The target is a DUF4178 domain-containing protein from an unclassified Variovorax.

Target sequence: MAKTYFLRFLLAGQEDDLICEVRKPESDRLEKILEGEYWANRRFWFDTIDGRSVLVNLKHLQGVRFLWNAAPRAPDSRIDPEEPMKIVLVGNKVISEPPPEDAKDLYTLFWELELGNDEVVTFMDVDGELFSLVPDQIVYLSAPKEVVDEGRREADEEDGGLEA

Starting binder sequence: SEKELMIEAHRLFLQALRIMVKLGADSGEISALRAEYRYYNNRGMFEELIEILQEKIAELKEEARQ

The two are predicted to dock like this:
């Protein structure tokens, strides 16, 4: 009997919890991160069953529930590939925009944030405008997995086949 | 146009950053690249930035082949 795993994130300043269905290895990986020192300095990048890539800034984590069910109770739902990317900021501000035309920009945003640097990052939006993001002000980032994966493949090819 | 140069400089910066990290650059080297990018970008010196980044990428790709 297959188990269904969920992560329910309690995040500072957010009215609603972030609830994501995940594969067991992602749940296990977060549990291991939280057992380590300085886990609050980490940013947790994972994929959801419904086809999102999500990055949670653990600095804002108030708690997480590791949940599971013995069997699926709801029909599978898949995120529309045209679903907007979301950047959720401290203070409940949400930036919701179509993914950038160049998928490498979206992938690199996730990748750069996961590096754990505290320096301002720049992001090229769908309109070709640069804007600066303060990583400590980001609570979580969400985007269609298909676009992030496309960006990774294109970046790897551009960089001479060197995989991140 | 100036916008096109800004977009190209940003693309090159991200490429250099990705390659540097893949090759094992430490946090100091990464911070130095970001600071250099911001310095030129904030002053609108995009042609100079592009040239610097193109040279950096060429050096990094050569290093990767060794």

Every structure here, like every gain, loss or tie in binding, is computed rather than measured.

Problem: Is the p.Tyr37Lys variant predicted to be a stronger binder?

Solution: Yes, stronger. Tyr37, on the binder's second helix, only grazes target Thr122 and Leu130, and lysine finds no lasting partner in this model. Elsewhere, binder Ile7 gains target Leu130, while contacts lapse between binder His10, Leu17 and Ser31 and target Met124, Glu112 and Glu119, respectively. These shifts do not readily explain the gain, though a positive charge may suit so acidic a surface. The variant becomes the parent sequence, on which the next round builds.

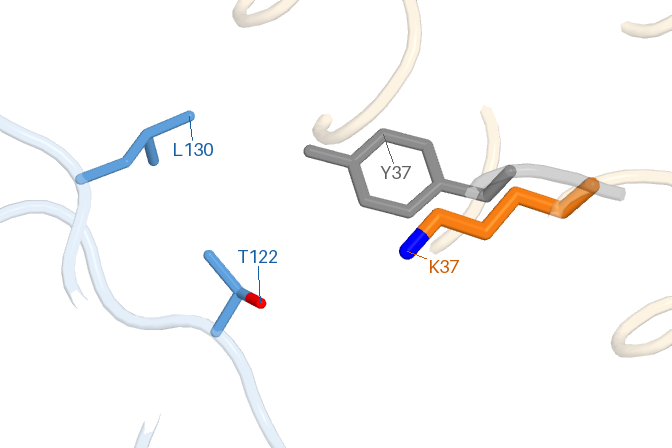
The p.Tyr37Lys site, with the old side chain gray, the new one orange, and target Thr122 and Leu130 blue. In every panel, a dashed line is a polar contact in that particular model; the text goes by what most predictions agree on, which may be fewer bonds.

Problem: Is p.Lys22Arg expected to increase the affinity of the binder for the target?

Solution: No; little change is expected. Lys22, on the first helix, forms salt bridges with target Asp156 and Asp159, hydrogen-bonds to the backbone of Leu162, and lies against Leu162, Glu163 and Ala164. Arginine keeps only the Asp156 bridge, and binder Arg18 stops packing against target Asp159. The tie suggests that positive charge matters more here than the exact contacts. The parent sequence keeps lysine.

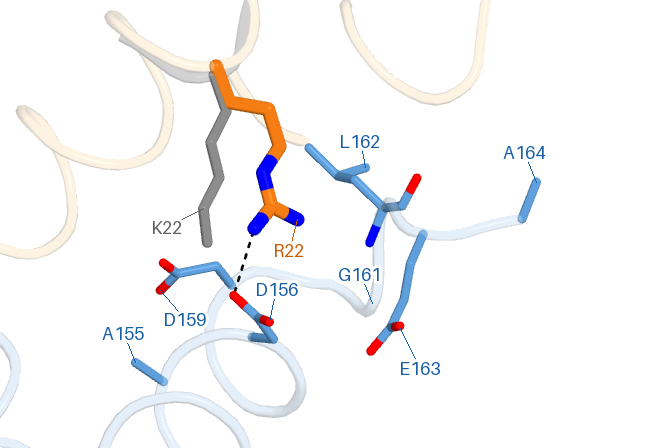
The p.Lys22Arg site with target Asp156, Asp159 and Leu162 to Ala164.

Problem: Would you kindly tell me whether p.Met6Leu/p.Leu33Phe is a predicted gain or loss for binding?

Solution: Seemingly a gain. On the first helix, Leu6 rests against target Leu130 just as methionine does. On the second, neither residue at position 33 holds a contact with the target. The contacts leave the improvement unexplained, and neither mutation can be credited alone. Both enter the parent sequence.

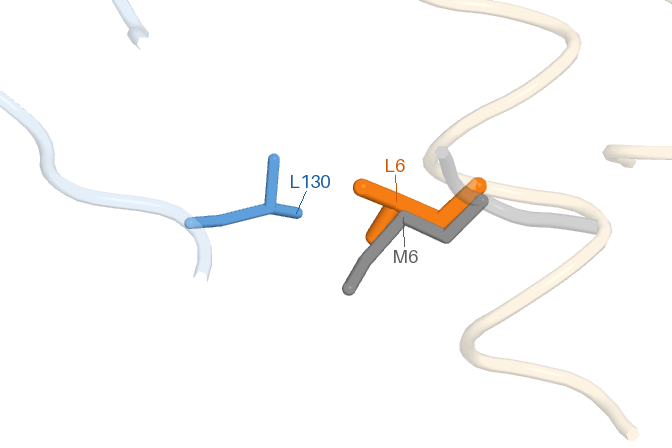
The p.Met6Leu site with target Leu130.

Problem: After p.Ile7Ser, how well is this binder expected to bind?

Solution: Probably less well than before. Ile7, on the first helix, nestles against target Met124 and Leu130, which serine hardly reaches. A small polar side chain presumably covers this hydrophobic patch poorly, and isoleucine stays.

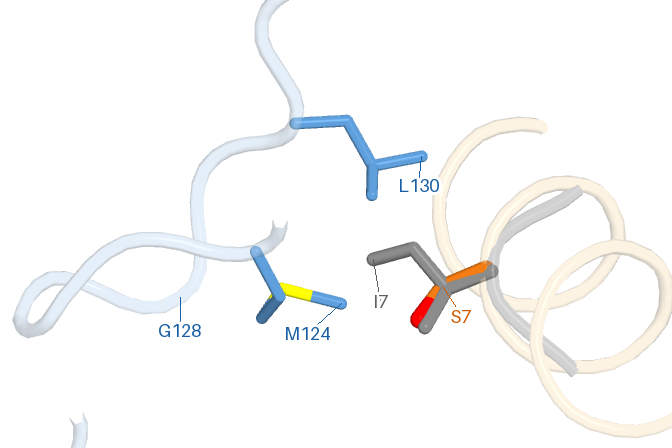
The p.Ile7Ser site with target Met124, Gly128 and Leu130.

Problem: Is the p.Lys22Leu/p.Arg34Glu variant modelled as a stronger binder?

Solution: No, as a far weaker one, and it cannot be placed reliably on the target. In the parent sequence, Lys22 pairs with target Asp156 and Asp159, while Arg34, on the second helix, pairs with target Glu112 and touches Asn117 and Glu119. Removing one positive charge and reversing another probably spoils the match with these acidic patches, though each mutation's share is unknown. Neither is kept.

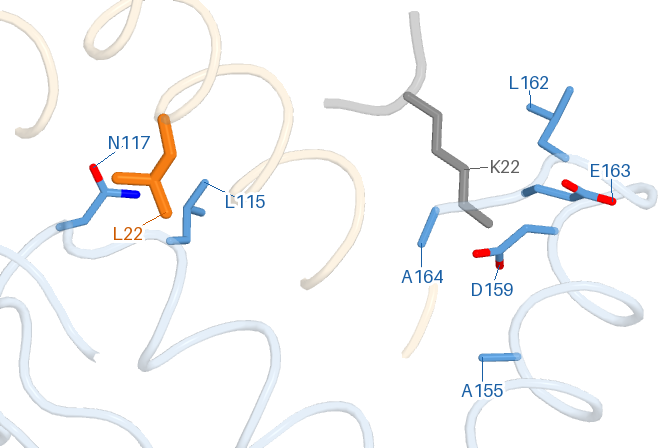
The p.Lys22Leu site, with the variant laid onto the earlier design's pose, near target Asp159 and Leu162 to Ala164.

Problem: Is p.Arg11Gly expected to raise the binder's affinity?

Solution: No; a decrease is expected. Arg11 forms a salt bridge with target Asp105, and glycine offers no contact in return. Its flexibility may also loosen the first helix. Arginine remains.

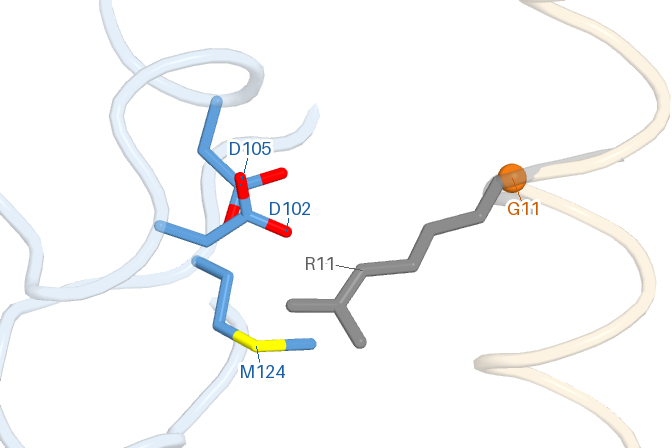
The p.Arg11Gly site with target Asp102, Asp105 and Met124.

Problem: In your view, does the prediction make p.Leu6Ala/p.Lys22Tyr a gain or a loss?

Solution: Seemingly a loss. The short Ala6 loses touch with target Leu130. Tyr22 retains the backbone hydrogen bond to target Leu162 and still meets Leu162 and Glu163, but gives up Ala164 and both aspartate salt bridges. Lost hydrophobic contact, lost charge or both could be responsible. The pair is dropped.

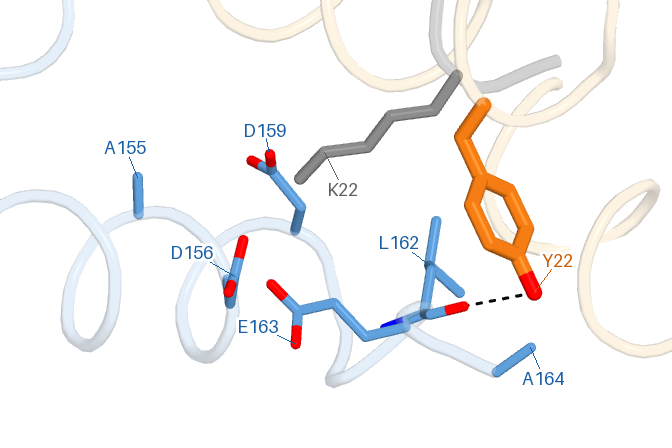
The p.Lys22Tyr site with target Asp156, Asp159, Leu162 and Glu163.

Problem: After p.Lys3Arg/p.Arg11Val, how well is the binder predicted to bind?

Solution: Probably less well than before. Near the start of the first helix, Lys3 forms a salt bridge with target Glu129, whereas arginine hydrogen-bonds to the backbone of target Gly128. Val11 gives up the bridge to target Asp105 and gains nothing. Losing two ion pairs plausibly explains this round, which leaves the parent sequence unchanged.

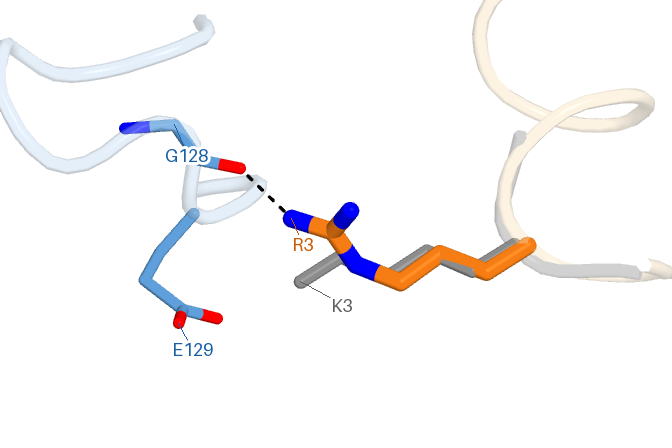
The p.Lys3Arg site with target Gly128 and Glu129.

Problem: Is the p.Arg18Lys variant computed to be a stronger binder?

Solution: No, a much weaker one. From the first helix, Arg18 hydrogen-bonds to target Thr108, lies against Trp111, Ala155 and Asp159, and forms salt bridges with Glu158 and Asp159. Lysine instead meets target Tyr107 and Trp111 and pairs with Asp156 and Asp159.

Contacts also shift along the helix. Binder Leu6 loses target Leu130, which binder Lys3 picks up; binder Ile7 trades target Met124 for Thr122 and Phe123; and binder His10 loses its hydrogen bond to target Thr122. Charge alone seems insufficient, perhaps because arginine's broad guanidinium group joins partners that lysine cannot. Arginine stays.

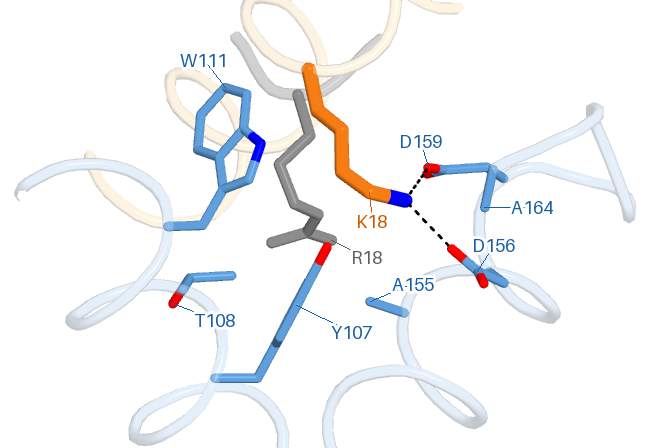
The p.Arg18Lys site with target Tyr107, Thr108, Trp111, Asp156 and Asp159.

Problem: Is p.Leu14Ile/p.Ala64Val expected to increase affinity for the target?

Solution: No; a decrease is expected. Ile14, on the first helix, keeps target Thr108 and adds Glu112. Val64, on the third, touches target Leu162 as alanine does. Target Leu115 passes from binder Val21 to Leu17, and binder Arg18 loses its packing against target Asp159. The contacts give no clear cause, although both new residues are beta-branched and may suit helices less well. Neither is adopted.

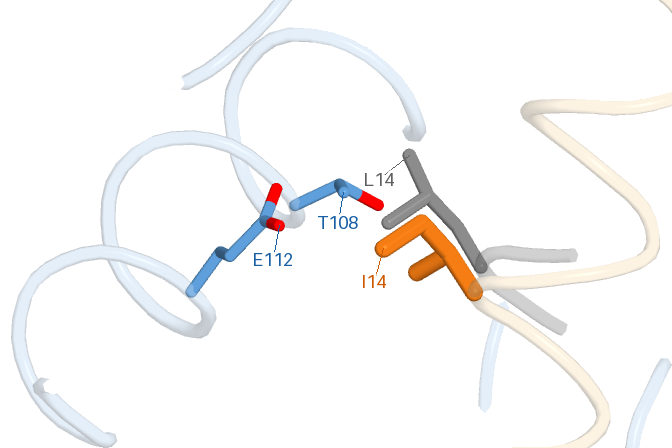
The p.Leu14Ile site with target Thr108 and Glu112.

Problem: Would you tell me whether p.Gln15Pro/p.Arg18Leu is a modelled gain or loss for binding?

Solution: Seemingly a large loss, with no trustworthy bound arrangement. In the parent sequence, Gln15 touches target Glu158 and hydrogen-bonds to its backbone. Proline may distort the first helix, and leucine cannot supply the salt bridges or hydrogen bond of binder Arg18. Either could be costly, and both are discarded.

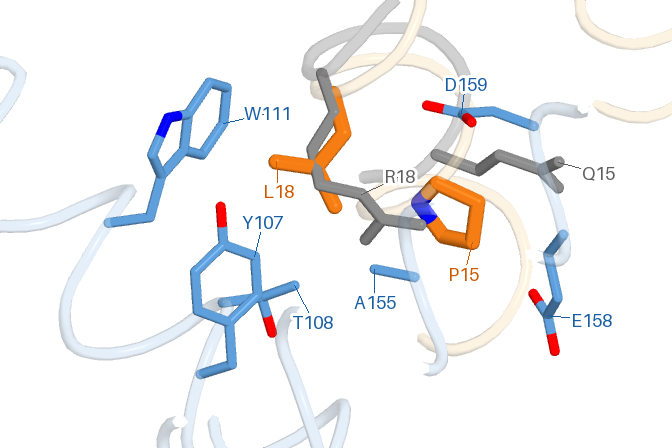
The p.Gln15Pro/p.Arg18Leu sites with target Thr108, Trp111, Glu158 and Asp159.

Problem: After p.Arg18Met, how well does the binder bind in the prediction?

Solution: Probably less well than before. Methionine lies against target Thr108 and Trp111 but makes none of arginine's polar contacts. Binder Gln15 and Lys22 also lose their hydrogen bonds to the target backbone, and Lys22 leaves target Glu163. Hydrophobic contact apparently replaces only part of what arginine does, so the parent sequence stands.

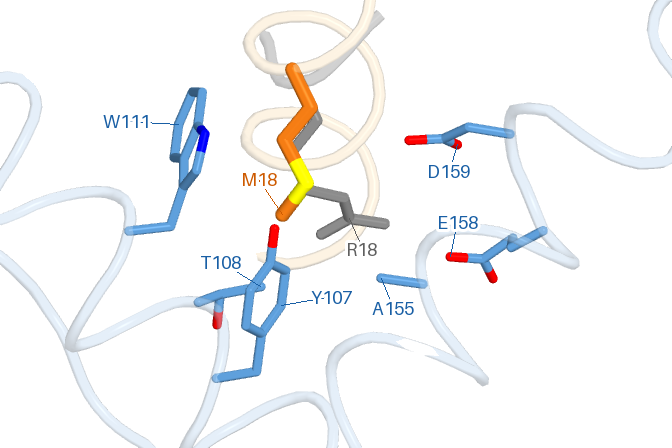
The p.Arg18Met site with target Thr108, Trp111, Glu158 and Asp159.

Problem: Is the p.Ile19Glu variant predicted to bind more strongly?

Solution: No, far more weakly. Ile19, on the first helix, sits against target Asp159. Glutamate sits there too, bringing two negative charges together, and binder Lys22 loses its hydrogen bond to target Leu162 and its contacts with Glu163 and Ala164. Repulsion is the likely cause. Isoleucine is retained.

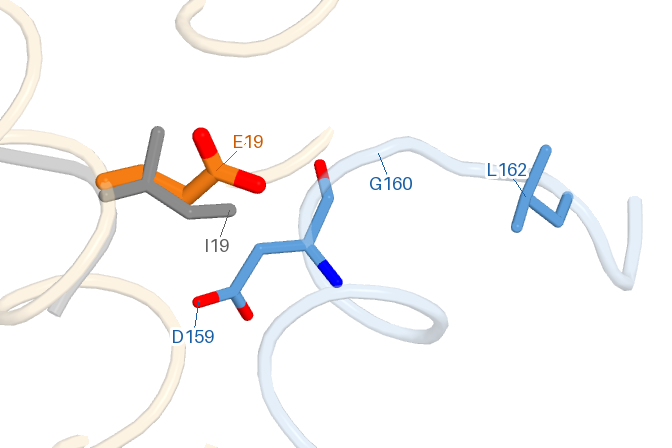
The p.Ile19Glu site with target Asp159, Gly160 and Leu162.

Problem: Is p.Lys3Arg/p.Leu14His expected to improve affinity?

Solution: No; a decrease is expected. Arg3 again exchanges the salt bridge with target Glu129 for a backbone hydrogen bond to Gly128. His14 keeps leucine's contact with target Thr108 and hydrogen-bonds to Glu112. The new bonds may not repay the loss of an ion pair and a hydrophobic side chain, but the effects cannot be separated. Neither mutation goes forward.

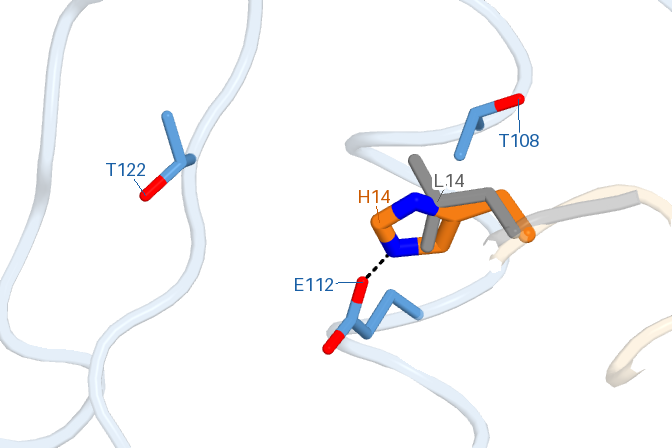
The p.Leu14His site with target Thr108, Glu112 and Thr122.

Problem: Would you call p.Leu6Phe/p.His10Ser a predicted gain or loss?

Solution: Seemingly a gain. His10, on the first helix, touches target Thr122 and hydrogen-bonds to its backbone, while serine does neither. One turn away, position 6 switches from target Leu130 to Thr122. Binder Lys3, Ile7 and Leu14 gain target Leu130, Phe123 and Glu112, respectively. The small serine may make room for the aromatic ring, but the credit belongs to the pair. Both join the parent sequence.

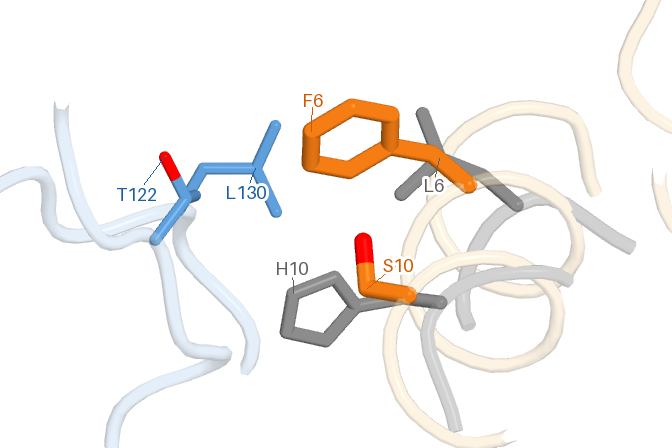
The p.Leu6Phe/p.His10Ser sites with target Thr122 and Leu130.

Problem: After p.Ile19Leu/p.Lys22Phe, how well is this binder expected to bind?

Solution: Probably less well than before. Leu19 preserves the contact with target Asp159, but Phe22 touches only target Leu162, without lysine's salt bridges or hydrogen bond. Target Asp159 gains a hydrogen bond from binder Gln15 and loses packing from binder Arg18. The missing charge is a plausible cause, though this round does not isolate it. The pair is set aside.

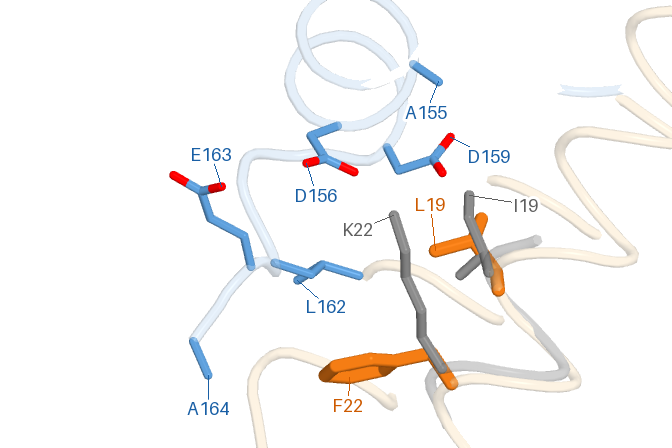
The p.Ile19Leu/p.Lys22Phe sites with target Asp156, Asp159 and Leu162.

The best design overall carries p.Met6Phe/p.His10Ser/p.Leu33Phe/p.Tyr37Lys and is predicted to bind far better than the starting design. Its interface is modelled with confidence, and in it binder Lys37 forms a salt bridge with target Glu119.

Final binder sequence: SEKELFIEASRLFLQALRIMVKLGADSGEISAFRAEKRYYNNRGMFEELIEILQEKIAELKEEARQ

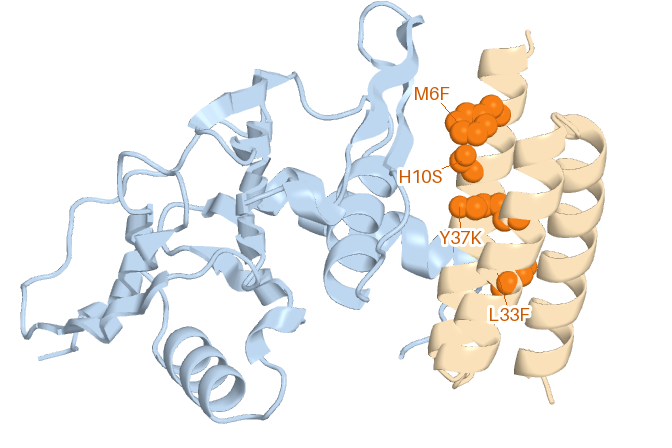
The whole final complex, with the target pale blue, the binder pale orange and side chains that differ from the start as orange spheres.

The predictions favor a binder that meets this acidic target with positive side chains around a hydrophobic helical face. Binder position 18 calls for arginine, as neither lysine nor methionine replaces it, while position 22 accepts lysine or arginine. Binder Arg11 pairs with target Asp105, binder Lys3 with target Glu129, and binder Arg34, Lys37 and Arg38 with target Glu119.

For packing, they favor binder Ile7 against target Phe123, Met124 and Leu130, and the combination of an aromatic Phe6 with a small Ser10. The best design also keeps Leu14 against target Thr108, and its Leu17 and Val21 against target Trp111 and Leu115. The predictions argue against a small polar residue at binder position 7, glycine at 11, combinations that strip the charge from 22, and especially an acidic residue at 19, beside target Asp159.